The starting design is a nanobody of 121 residues, modelled against CcmA, a bacterial cell shape determination protein.

Target sequence: MAKNEVVPQINEVNRIAGGTELRGTLITTSDIRIDGFFEGKIQTRGKVVIGENAQFIGDLFCGSADIWGKMEGNLVTGHQAGFKSKAKFEGALQCNRISIEEGAHFNGTCRMITEAEYAEMIEKYNSSARKTK

Starting nanobody: EVQLVESGGGLVQAGGFLRLSCELRGSTFRASTMAWFRQAPGKEREFVAGMSLETDYAEFVKGRFTISRDNAKSTVYLQMSSLKPEDTAIYFCARHQWIVLSTDEEDYDYWGRGTQVTVSS

Computed backbone of the complex, before any changes:
Amino acid sequence: MAKNEVVPQINEVNRIAGGTELRGTLITTSDIRIDGFFEGKIQTRGKVVIGENAQFIGDLFCGSADIWGKMEGNLVTGHQAGFKSKAKFEGALQCNRISIEEGAHFNGTCRMITEAEYAEMIEKYNSSARKTK
Amino acid sequence: EVQLVESGGGLVQAGGFLRLSCELRGSTFRASTMAWFRQAPGKEREFVAGMSLETDYAEFVKGRFTISRDNAKSTVYLQMSSLKPEDTAIYFCARHQWIVLSTDEEDYDYWGRGTQVTVSS
Repeated sequence: MAKNEVVPQINEVNRIAGGTELRGTLITTSDIRIDGFFEGKIQTRGKVVIGENAQFIGDLFCGSADIWGKMEGNLVTGHQAGFKSKAKFEGALQCNRISIEEGAHFNGTCRMITEAEYAEMIEKYNSSARKTK
Repeated sequence: EVQLVESGGGLVQAGGFLRLSCELRGSTFRASTMAWFRQAPGKEREFVAGMSLETDYAEFVKGRFTISRDNAKSTVYLQMSSLKPEDTAIYFCARHQWIVLSTDEEDYDYWGRGTQVTVSS
């Protein structure tokens, strides 16, 4: 009867290793660690870490984020966004809580949002795309 | 302040070509969706071409127009060829803050002033 048994899942991590370059869309529920280059859009309920030598360009929706490296674009978190001392961020941040260590470069805007507003933004974001053939 | 500066319009004979340019100033370029719209006299503004991770074209320009970008110059281009009198319009550059391509003008938050393209028969 294994199909009816609830088995606790180990929290999985999607890791983009250093030297890796990806462009596209990543939709998952897991935590994500980026040590390479990612351009595009990410949606997860988990935590995203952008490593010290990593770069992210695009739209990032997540539960929480720790930025050690470079990010350009839109960061939207339901909970905390943290910027470590070597972080370089350019763009727009919308988050529930923010932490910026001394030395971090933050060039852009920040708007504090509730978890309800976060959910609304994801819904609007997902509905805005149009495909034409 | 975010600004879009178009250039490259003008008068051209049917069958001719033009390249429009649009520079984004005051905002991140690589993380933006850029698009061209056009408006002929007495008509509604319509999507022409857009670029994010992918490109898309309105059916009426497919095969004739090409959108491209130069990230170092924060500039998007529209290469127009096989131009027809029906292509006569004011061409607008537009920017969408999300990296999500859209043909709906209401999704674009910044607009250039437009550049006139006139194609004579």

Residues are numbered sequentially along each chain, not by an antibody scheme. All structures and effects described here come from computer prediction, not measurement.

The nanobody lies across a set of target strands, with its CDR3 loop also reaching the target's helices. In CDR1, Thr28 rests against target Glu72 and Glu90, while Arg30 forms a salt bridge with target Glu39. Leu53 of CDR2 sits near that same glutamate. In CDR3, Gln97 and Ile99 make backbone hydrogen bonds with target Asn74 and Asp59, respectively. Between them, Trp98 lies among target Asp59, Phe61, Asn74, Val76, Met121 and Tyr125, and Val100 leans on target Tyr125 and Ala129.

Each substitution changes the binder, and each variant is built from and compared with the current lead, the best design so far.

## Leu101 to Ile

How does Leu101 to Ile change binding to the target? It sharply erodes predicted binding.

This CDR3 leucine makes no lasting contact with the target, yet the variant cannot be docked with confidence. Isoleucine branches closer to the backbone and might alter the loop's shape in this setting, but the contacts offer no explanation. The starting design remains the lead.

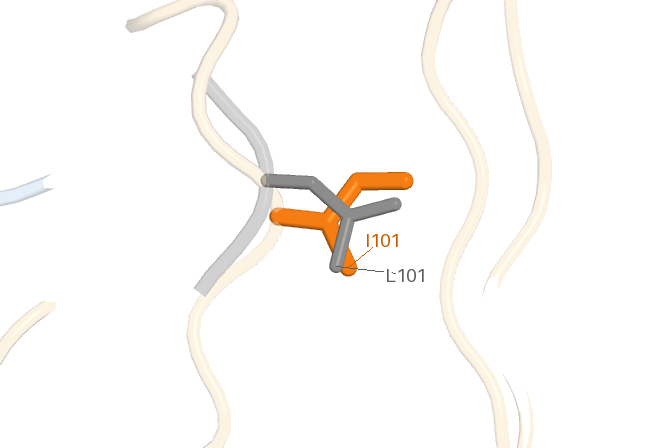
Leu101 to Ile, overlaid on the earlier pose, with old side chains gray, new ones orange and target residues blue, though none is near enough to appear here. Here and below, any dashes link polar atoms that lie close in one sampled model; the text follows the consensus of the predictions, so the two can differ.

## Ile99 to Val

Does Ile99 to Val improve or worsen binding? Neither; the prediction looks neutral.

The shorter CDR3 side chain loses touch with target Gly40, but still rests on Gly58 and Asp59 and keeps the backbone hydrogen bond to Asp59. Those surviving contacts appear sufficient to match isoleucine. The lead keeps Ile99.

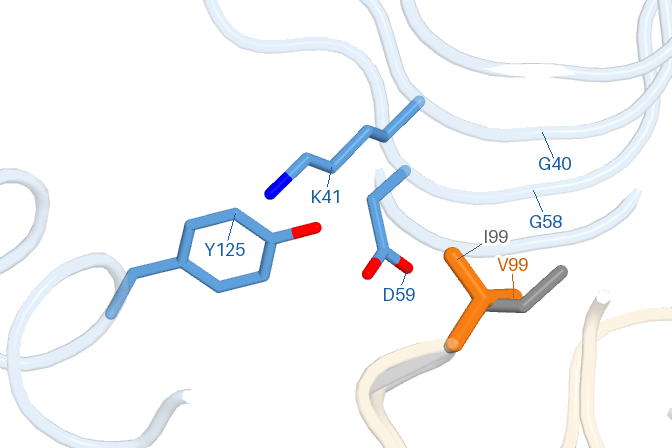
Ile99 to Val, beside target Gly40, Gly58 and Asp59.

## Ile99 to Arg

What would you expect from Ile99 to Arg? Expect stronger binding, probably.

Arginine preserves the contacts with target Gly58 and Asp59, including the backbone bond. It gives up target Gly40 but lies along Lys41 and forms a salt bridge with Glu39, while the binder's Leu53 picks up target Arg23. Arginine's particular fit along this stretch may explain the gain, although that need not be a matter of charge. This variant becomes the current lead.

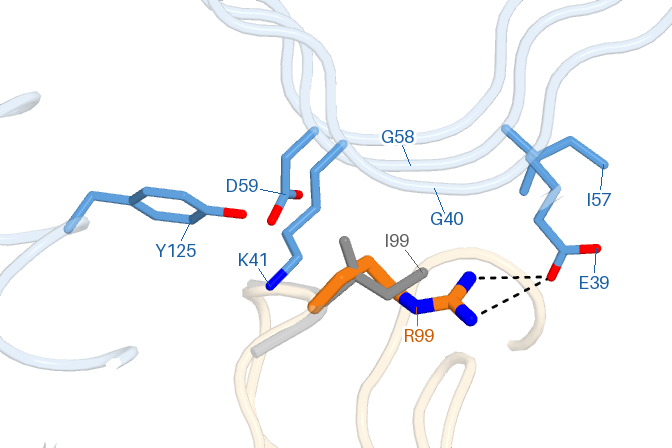
Ile99 to Arg, with target Glu39, Lys41, Gly58 and Asp59.

## Ala31 to Ser

Is Ala31 to Ser affinity-enhancing, affinity-reducing or affinity-neutral? It is predicted to enhance affinity.

Ala31 in CDR1 simply rests against target Glu72. Serine keeps that contact and adds both side-chain and backbone hydrogen bonding to it, and the binder's Arg99 settles against target Gly40. A hydroxyl is a good partner for a carboxylate, and serine probably helps by supplying one with almost no extra bulk. Ser31 joins Arg99 in the lead.

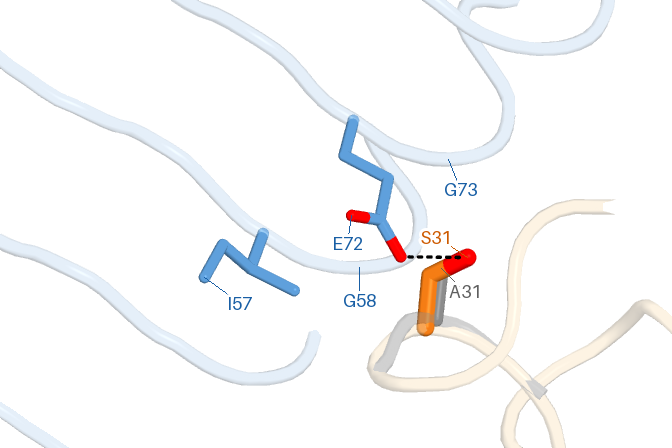
Ala31 to Ser, next to target Glu72 and Gly73.

## Gln97 to Trp, Trp98 to Tyr and Ser102 to Gln

What do Gln97 to Trp, Trp98 to Tyr and Ser102 to Gln together do to binding? They greatly weaken it in the model.

No reliable pose emerges for this CDR3 variant. In the lead, Gln97 hydrogen bonds with target Asn74, Trp98 fills the largely hydrophobic patch between the target's strands and helix, and Ser102 has no regular partner. Extra bulk at 97 or a smaller ring at 98 could spoil the fit, but the causes cannot be separated. None of the three is kept.

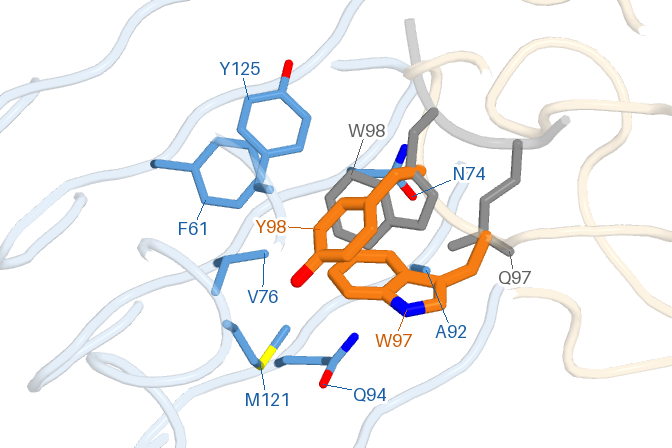
Trp98 to Tyr and Gln97 to Trp, among target Phe61, Asn74, Val76, Met121 and Tyr125.

## Phe29 to Tyr, Asp56 to Tyr and Leu101 to Ala

Is binding better or worse with Phe29 to Tyr, Asp56 to Tyr and Leu101 to Ala? The prediction is much worse.

Phe29 in CDR1 only grazes target Glu72, and neither Asp56 in CDR2 nor Leu101 in CDR3 holds a persistent contact. Even so, the model finds no convincing placement for the variant. These residues may help shape the binding loops, but the contacts do not identify a cause. The lead is unchanged.

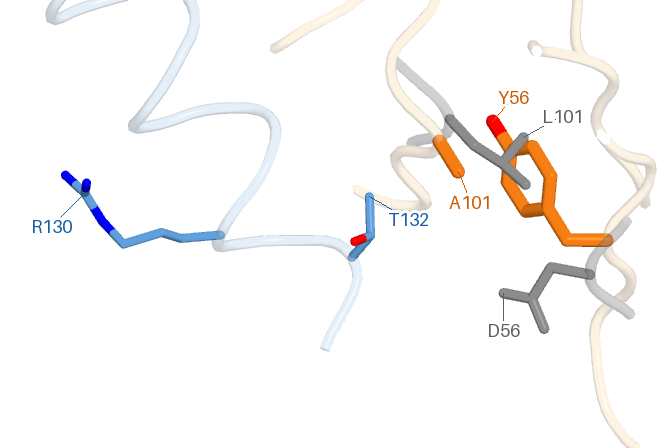
Leu101 to Ala and Asp56 to Tyr, with target Arg130 and Thr132.

## Leu53 to Phe, Arg99 to Lys and Thr103 to Ala

What should happen with Leu53 to Phe, Arg99 to Lys and Thr103 to Ala? Expect far weaker binding.

In the lead, both Leu53 and Arg99 touch target Glu39, and Arg99 also makes backbone bonds to target Lys41 and Asp59. Thr103 in CDR3 has no stable contact. The variant yields no trustworthy pose. Lysine retains the positive charge without arginine's broad, flat tip, which may matter, but this combination cannot single it out. All three are dropped.

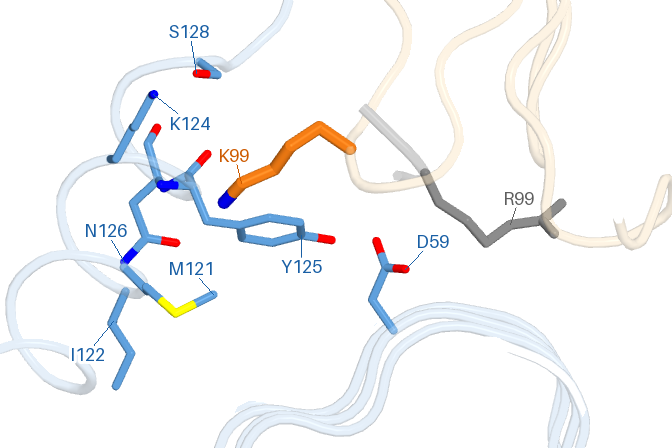
Arg99 to Lys, overlaid on the earlier pose, with target Asp59, Met121, Lys124 and Tyr125.

## Ser52 to Asn, Arg99 to Met and Leu101 to Ile

How would you classify the combination of Ser52 to Asn, Arg99 to Met and Leu101 to Ile? It is strongly affinity-enhancing in the prediction.

Met99 gives up the salt bridge to target Glu39 but lies across Gly40, Lys41, Gly58 and Asp59, keeping the backbone bonds to Lys41 and Asp59. Target Glu39 now forms a salt bridge with the binder's framework Arg69 and gains packing from its Arg30. Position 52 in CDR2 stays out of steady contact, and Ile101 just brushes target Thr132.

A flexible, uncharged methionine plausibly suits the flat surface left by the target's glycines, but the credit belongs to the set. Leu101 to Ile was very unfavorable alone in the starting design, so its effect seems to depend on context. All three enter the lead.

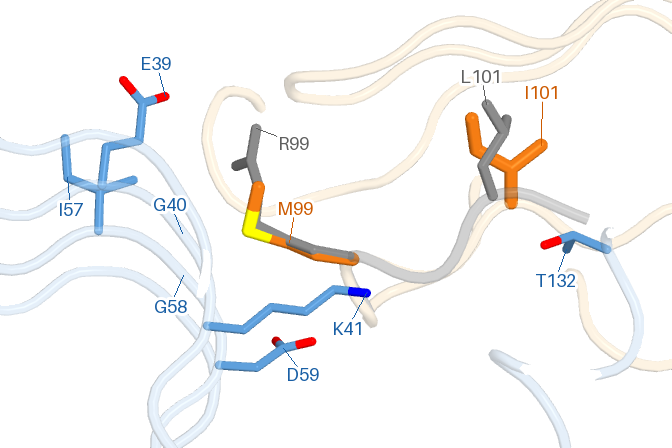
Arg99 to Met and Leu101 to Ile, with target Glu39, Gly40, Lys41, Gly58, Asp59 and Thr132.

## Asp56 to Leu

How does Asp56 to Leu affect binding? It leaves predicted binding about as it is.

Either side chain at this CDR2 position only skims target Thr132. Exchanging an acid for a hydrophobic residue probably matters little because so little of it meets the target. Asp56 stays.

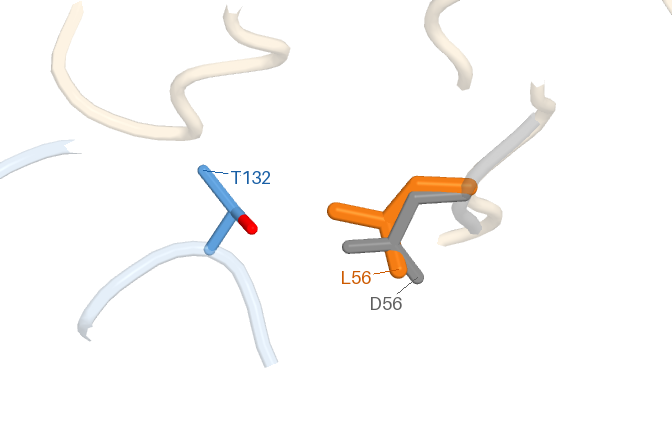
Asp56 to Leu, near target Thr132.

## Ser31 to Tyr

Does Ser31 to Tyr help or hurt binding? In the model, it hurts badly.

Tyrosine still hydrogen bonds to target Glu72 and adds contact with Ile57 and Gly73, while the binder's Asp107 gains a bond to target Ser128. However, the backbone bond from position 31 to Glu72 disappears, and the binder's Thr28 leaves target Glu72 and Glu90. The large ring seems to displace CDR1, costing more than the new contacts return. The lead keeps Ser31.

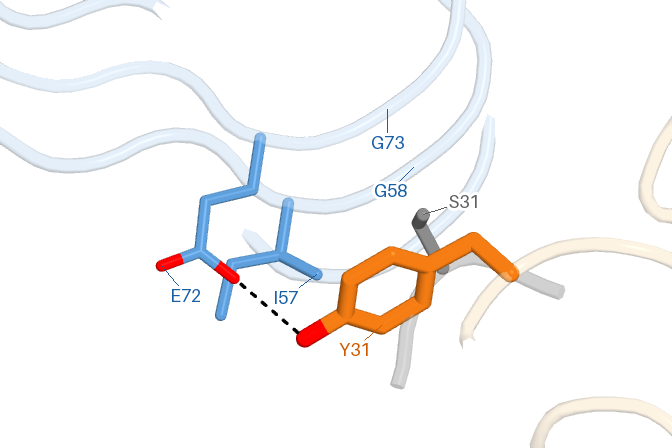
Ser31 to Tyr, with target Ile57, Glu72 and Gly73.

## Ser31 to Ala, Gln97 to Asn and Trp98 to Arg

What would you anticipate from Ser31 to Ala, Gln97 to Asn and Trp98 to Arg? Much weaker binding is likely, according to the prediction.

Ala31 loses the hydrogen bonds to target Glu72, and Asn97 keeps only the backbone bond to target Asn74. Arg98 bonds to target Asn74 and touches Tyr125, but abandons Asp59, Phe61, Val76 and Met121. The pose shifts, with further contacts lost by the binder's Arg30 and Met99.

Arginine is chemically a poor replacement for tryptophan on a hydrophobic patch. Still, the variant also undoes the earlier gain at 31, so the loss cannot be assigned to one substitution. The lead stands.

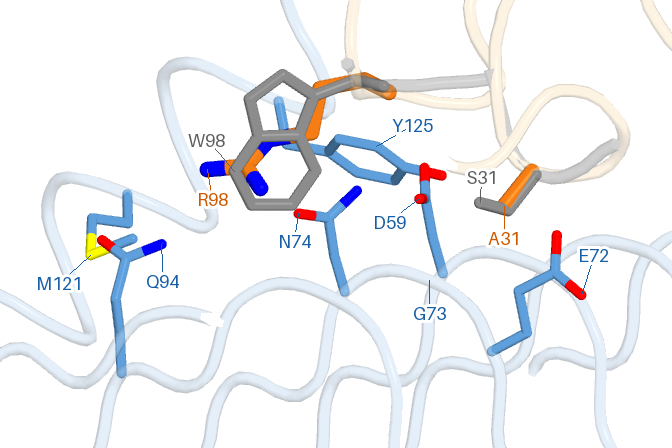
Trp98 to Arg and Ser31 to Ala, with target Asp59, Glu72, Asn74, Met121 and Tyr125.

## Met99 to Gly

Does Met99 to Gly raise affinity, lower it or leave it alone? It lowers predicted affinity steeply.

Glycine removes the side chain that covers target Gly40, Lys41, Gly58 and Asp59, and no dependable pose remains. It can still form backbone hydrogen bonds in principle, so lost packing and a floppier CDR3 are plausible causes. Met99 is retained.

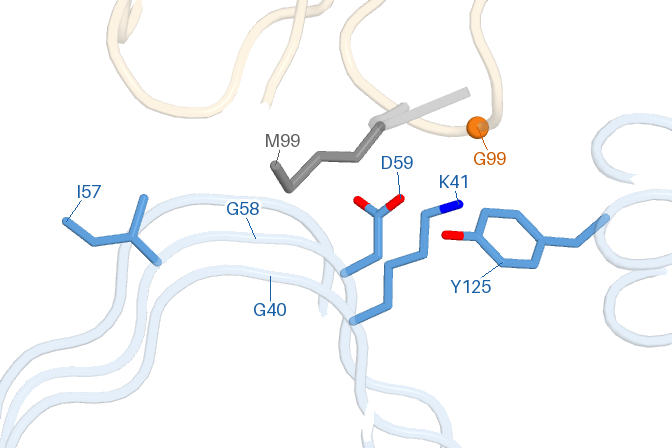
Met99 to Gly, overlaid on the earlier pose, with target Gly40, Lys41, Gly58 and Asp59.

## Met99 to Lys

What does Met99 to Lys do to binding? It severely erodes computed binding.

Lysine is long and flexible like methionine, yet the variant has no well-defined pose. Its charge might sit badly near target Lys41 or the binder's Arg69. But arginine was favorable here in an earlier lead, so positive charge alone cannot be the explanation; the shape of the tip or its surroundings may matter. The lead keeps methionine.

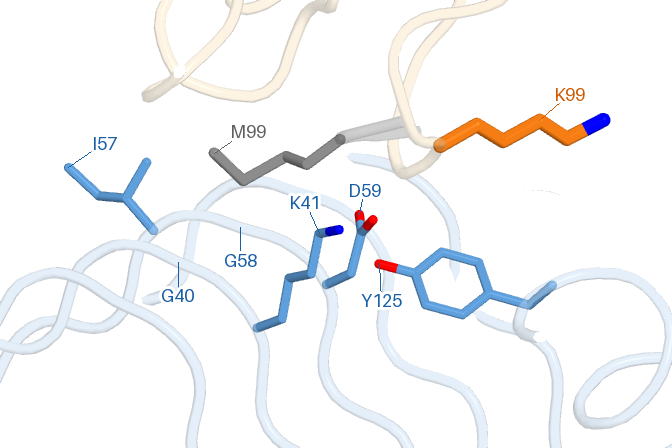
Met99 to Lys, overlaid on the earlier pose, with target Gly40, Lys41, Gly58 and Asp59.

## Gln97 to Leu

Does Gln97 to Leu strengthen or weaken binding? Neither, as far as the model can tell.

Leucine loses the side-chain hydrogen bond to target Asn74 but keeps the backbone bond and still lies against that residue. This suggests that the amide of Gln97 is dispensable when a similarly sized side chain takes its place. The substitution is not carried forward.

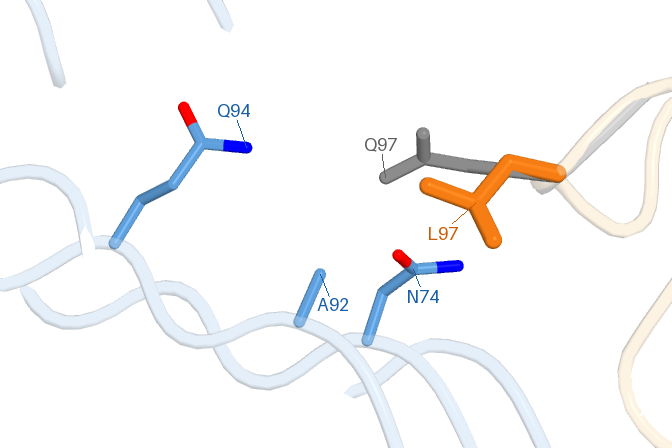
Gln97 to Leu, beside target Asn74, Ala92 and Gln94.

## Leu53 to Phe

What would you expect from Leu53 to Phe on its own? Expect roughly unchanged binding.

The CDR2 ring stays on target Glu39 and trades Arg23 for Gly24, Gly40 and Lys41, while the binder's Met99 gains target Ile57. There is apparently room for a larger hydrophobic residue, but the wider contact brings no predicted benefit. Leu53 remains.

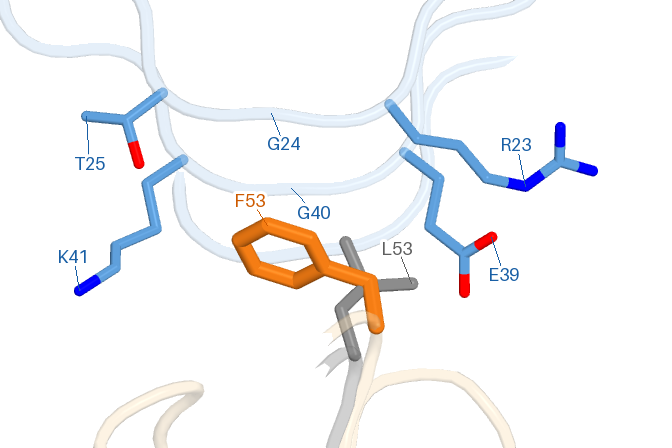
Leu53 to Phe, with target Arg23, Gly24, Glu39, Gly40 and Lys41.

## Thr28 to Glu

Is Thr28 to Glu favorable, unfavorable or neutral for affinity? It is predicted to be highly unfavorable.

Threonine rests on target Glu72 and Glu90. Glutamate still touches Glu72 but brings its negative charge close to Glu90. The binder's Arg30 also loses its packing on target Glu39 and its backbone bond to Glu72, which suggests that repulsion unsettles CDR1 beyond the substituted position. Thr28 stays.

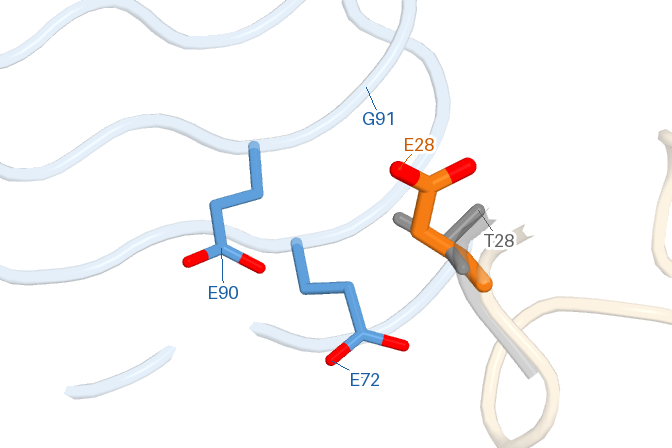
Thr28 to Glu, facing target Glu72 and Glu90.

## Arg30 to Asn

How does Arg30 to Asn change binding? It weakens predicted binding.

Asparagine keeps the contact with target Ile57 and the backbone bond to Glu72, and it removes a positive charge from near target Arg23. But the salt bridge to target Glu39 goes, as does the one from the binder's Arg69. Those bridges appear to be worth more than the relief from repulsion. The lead keeps Arg30.

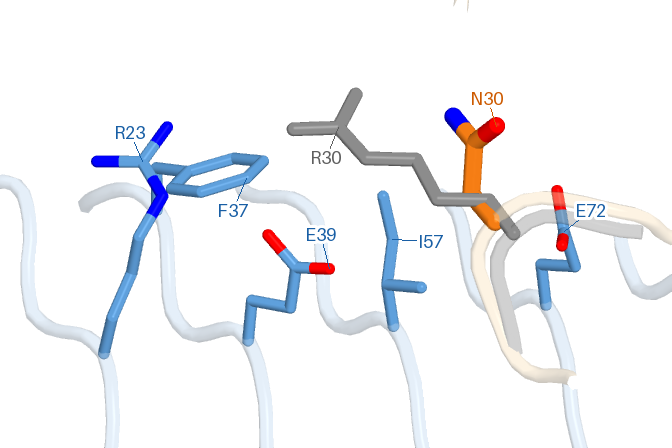
Arg30 to Asn, with target Arg23, Glu39, Ile57 and Glu72.

## What the predictions favor

The best design carries Ala31 to Ser, Ser52 to Asn, Ile99 to Met and Leu101 to Ile. It is predicted to bind far better than the starting nanobody, with a confidently modelled interface.

Final nanobody: EVQLVESGGGLVQAGGFLRLSCELRGSTFRSSTMAWFRQAPGKEREFVAGMNLETDYAEFVKGRFTISRDNAKSTVYLQMSSLKPEDTAIYFCARHQWMVISTDEEDYDYWGRGTQVTVSS

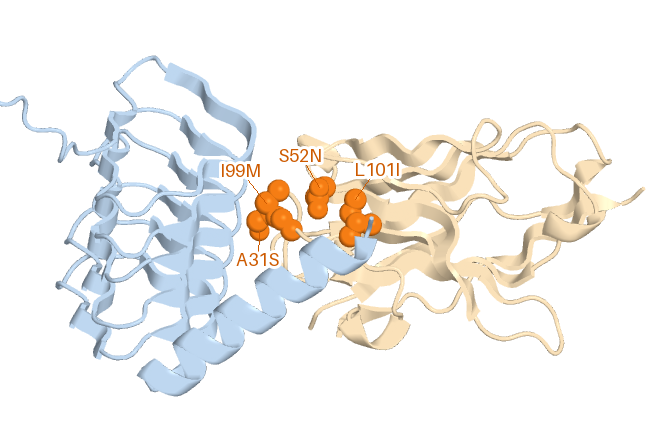
The final complex, with the target pale blue, the binder pale orange and side chains that differ from the start shown as orange spheres.

CDR1 faces an acidic part of the target. The predictions favor uncharged Thr28 by target Glu72 and Glu90, a small hydrogen bond donor at 31 for Glu72, and Arg30, joined by framework Arg69, to pair with target Glu39. They disfavor an acid at 28, a bulky ring at 31 and loss of the arginine at 30.

CDR3 supplies backbone hydrogen bonds to target Lys41, Asp59 and Asn74, along with hydrophobic packing. Trp98 covers target Phe61, Val76, Met121 and Tyr125, with Val100 alongside; both variants replacing the tryptophan fare badly, though each carries other substitutions. Position 99 needs a side chain that can lie over the target's glycines. Methionine features in the best combination and arginine outperforms isoleucine and valine, while glycine and lysine are to be avoided.

The models tolerate Phe at 53, Leu at 56 and Leu at 97 without rewarding them. Position 101 calls for care, because although it hardly meets the target, the same substitution appears in both a much weaker and a much stronger predicted binder.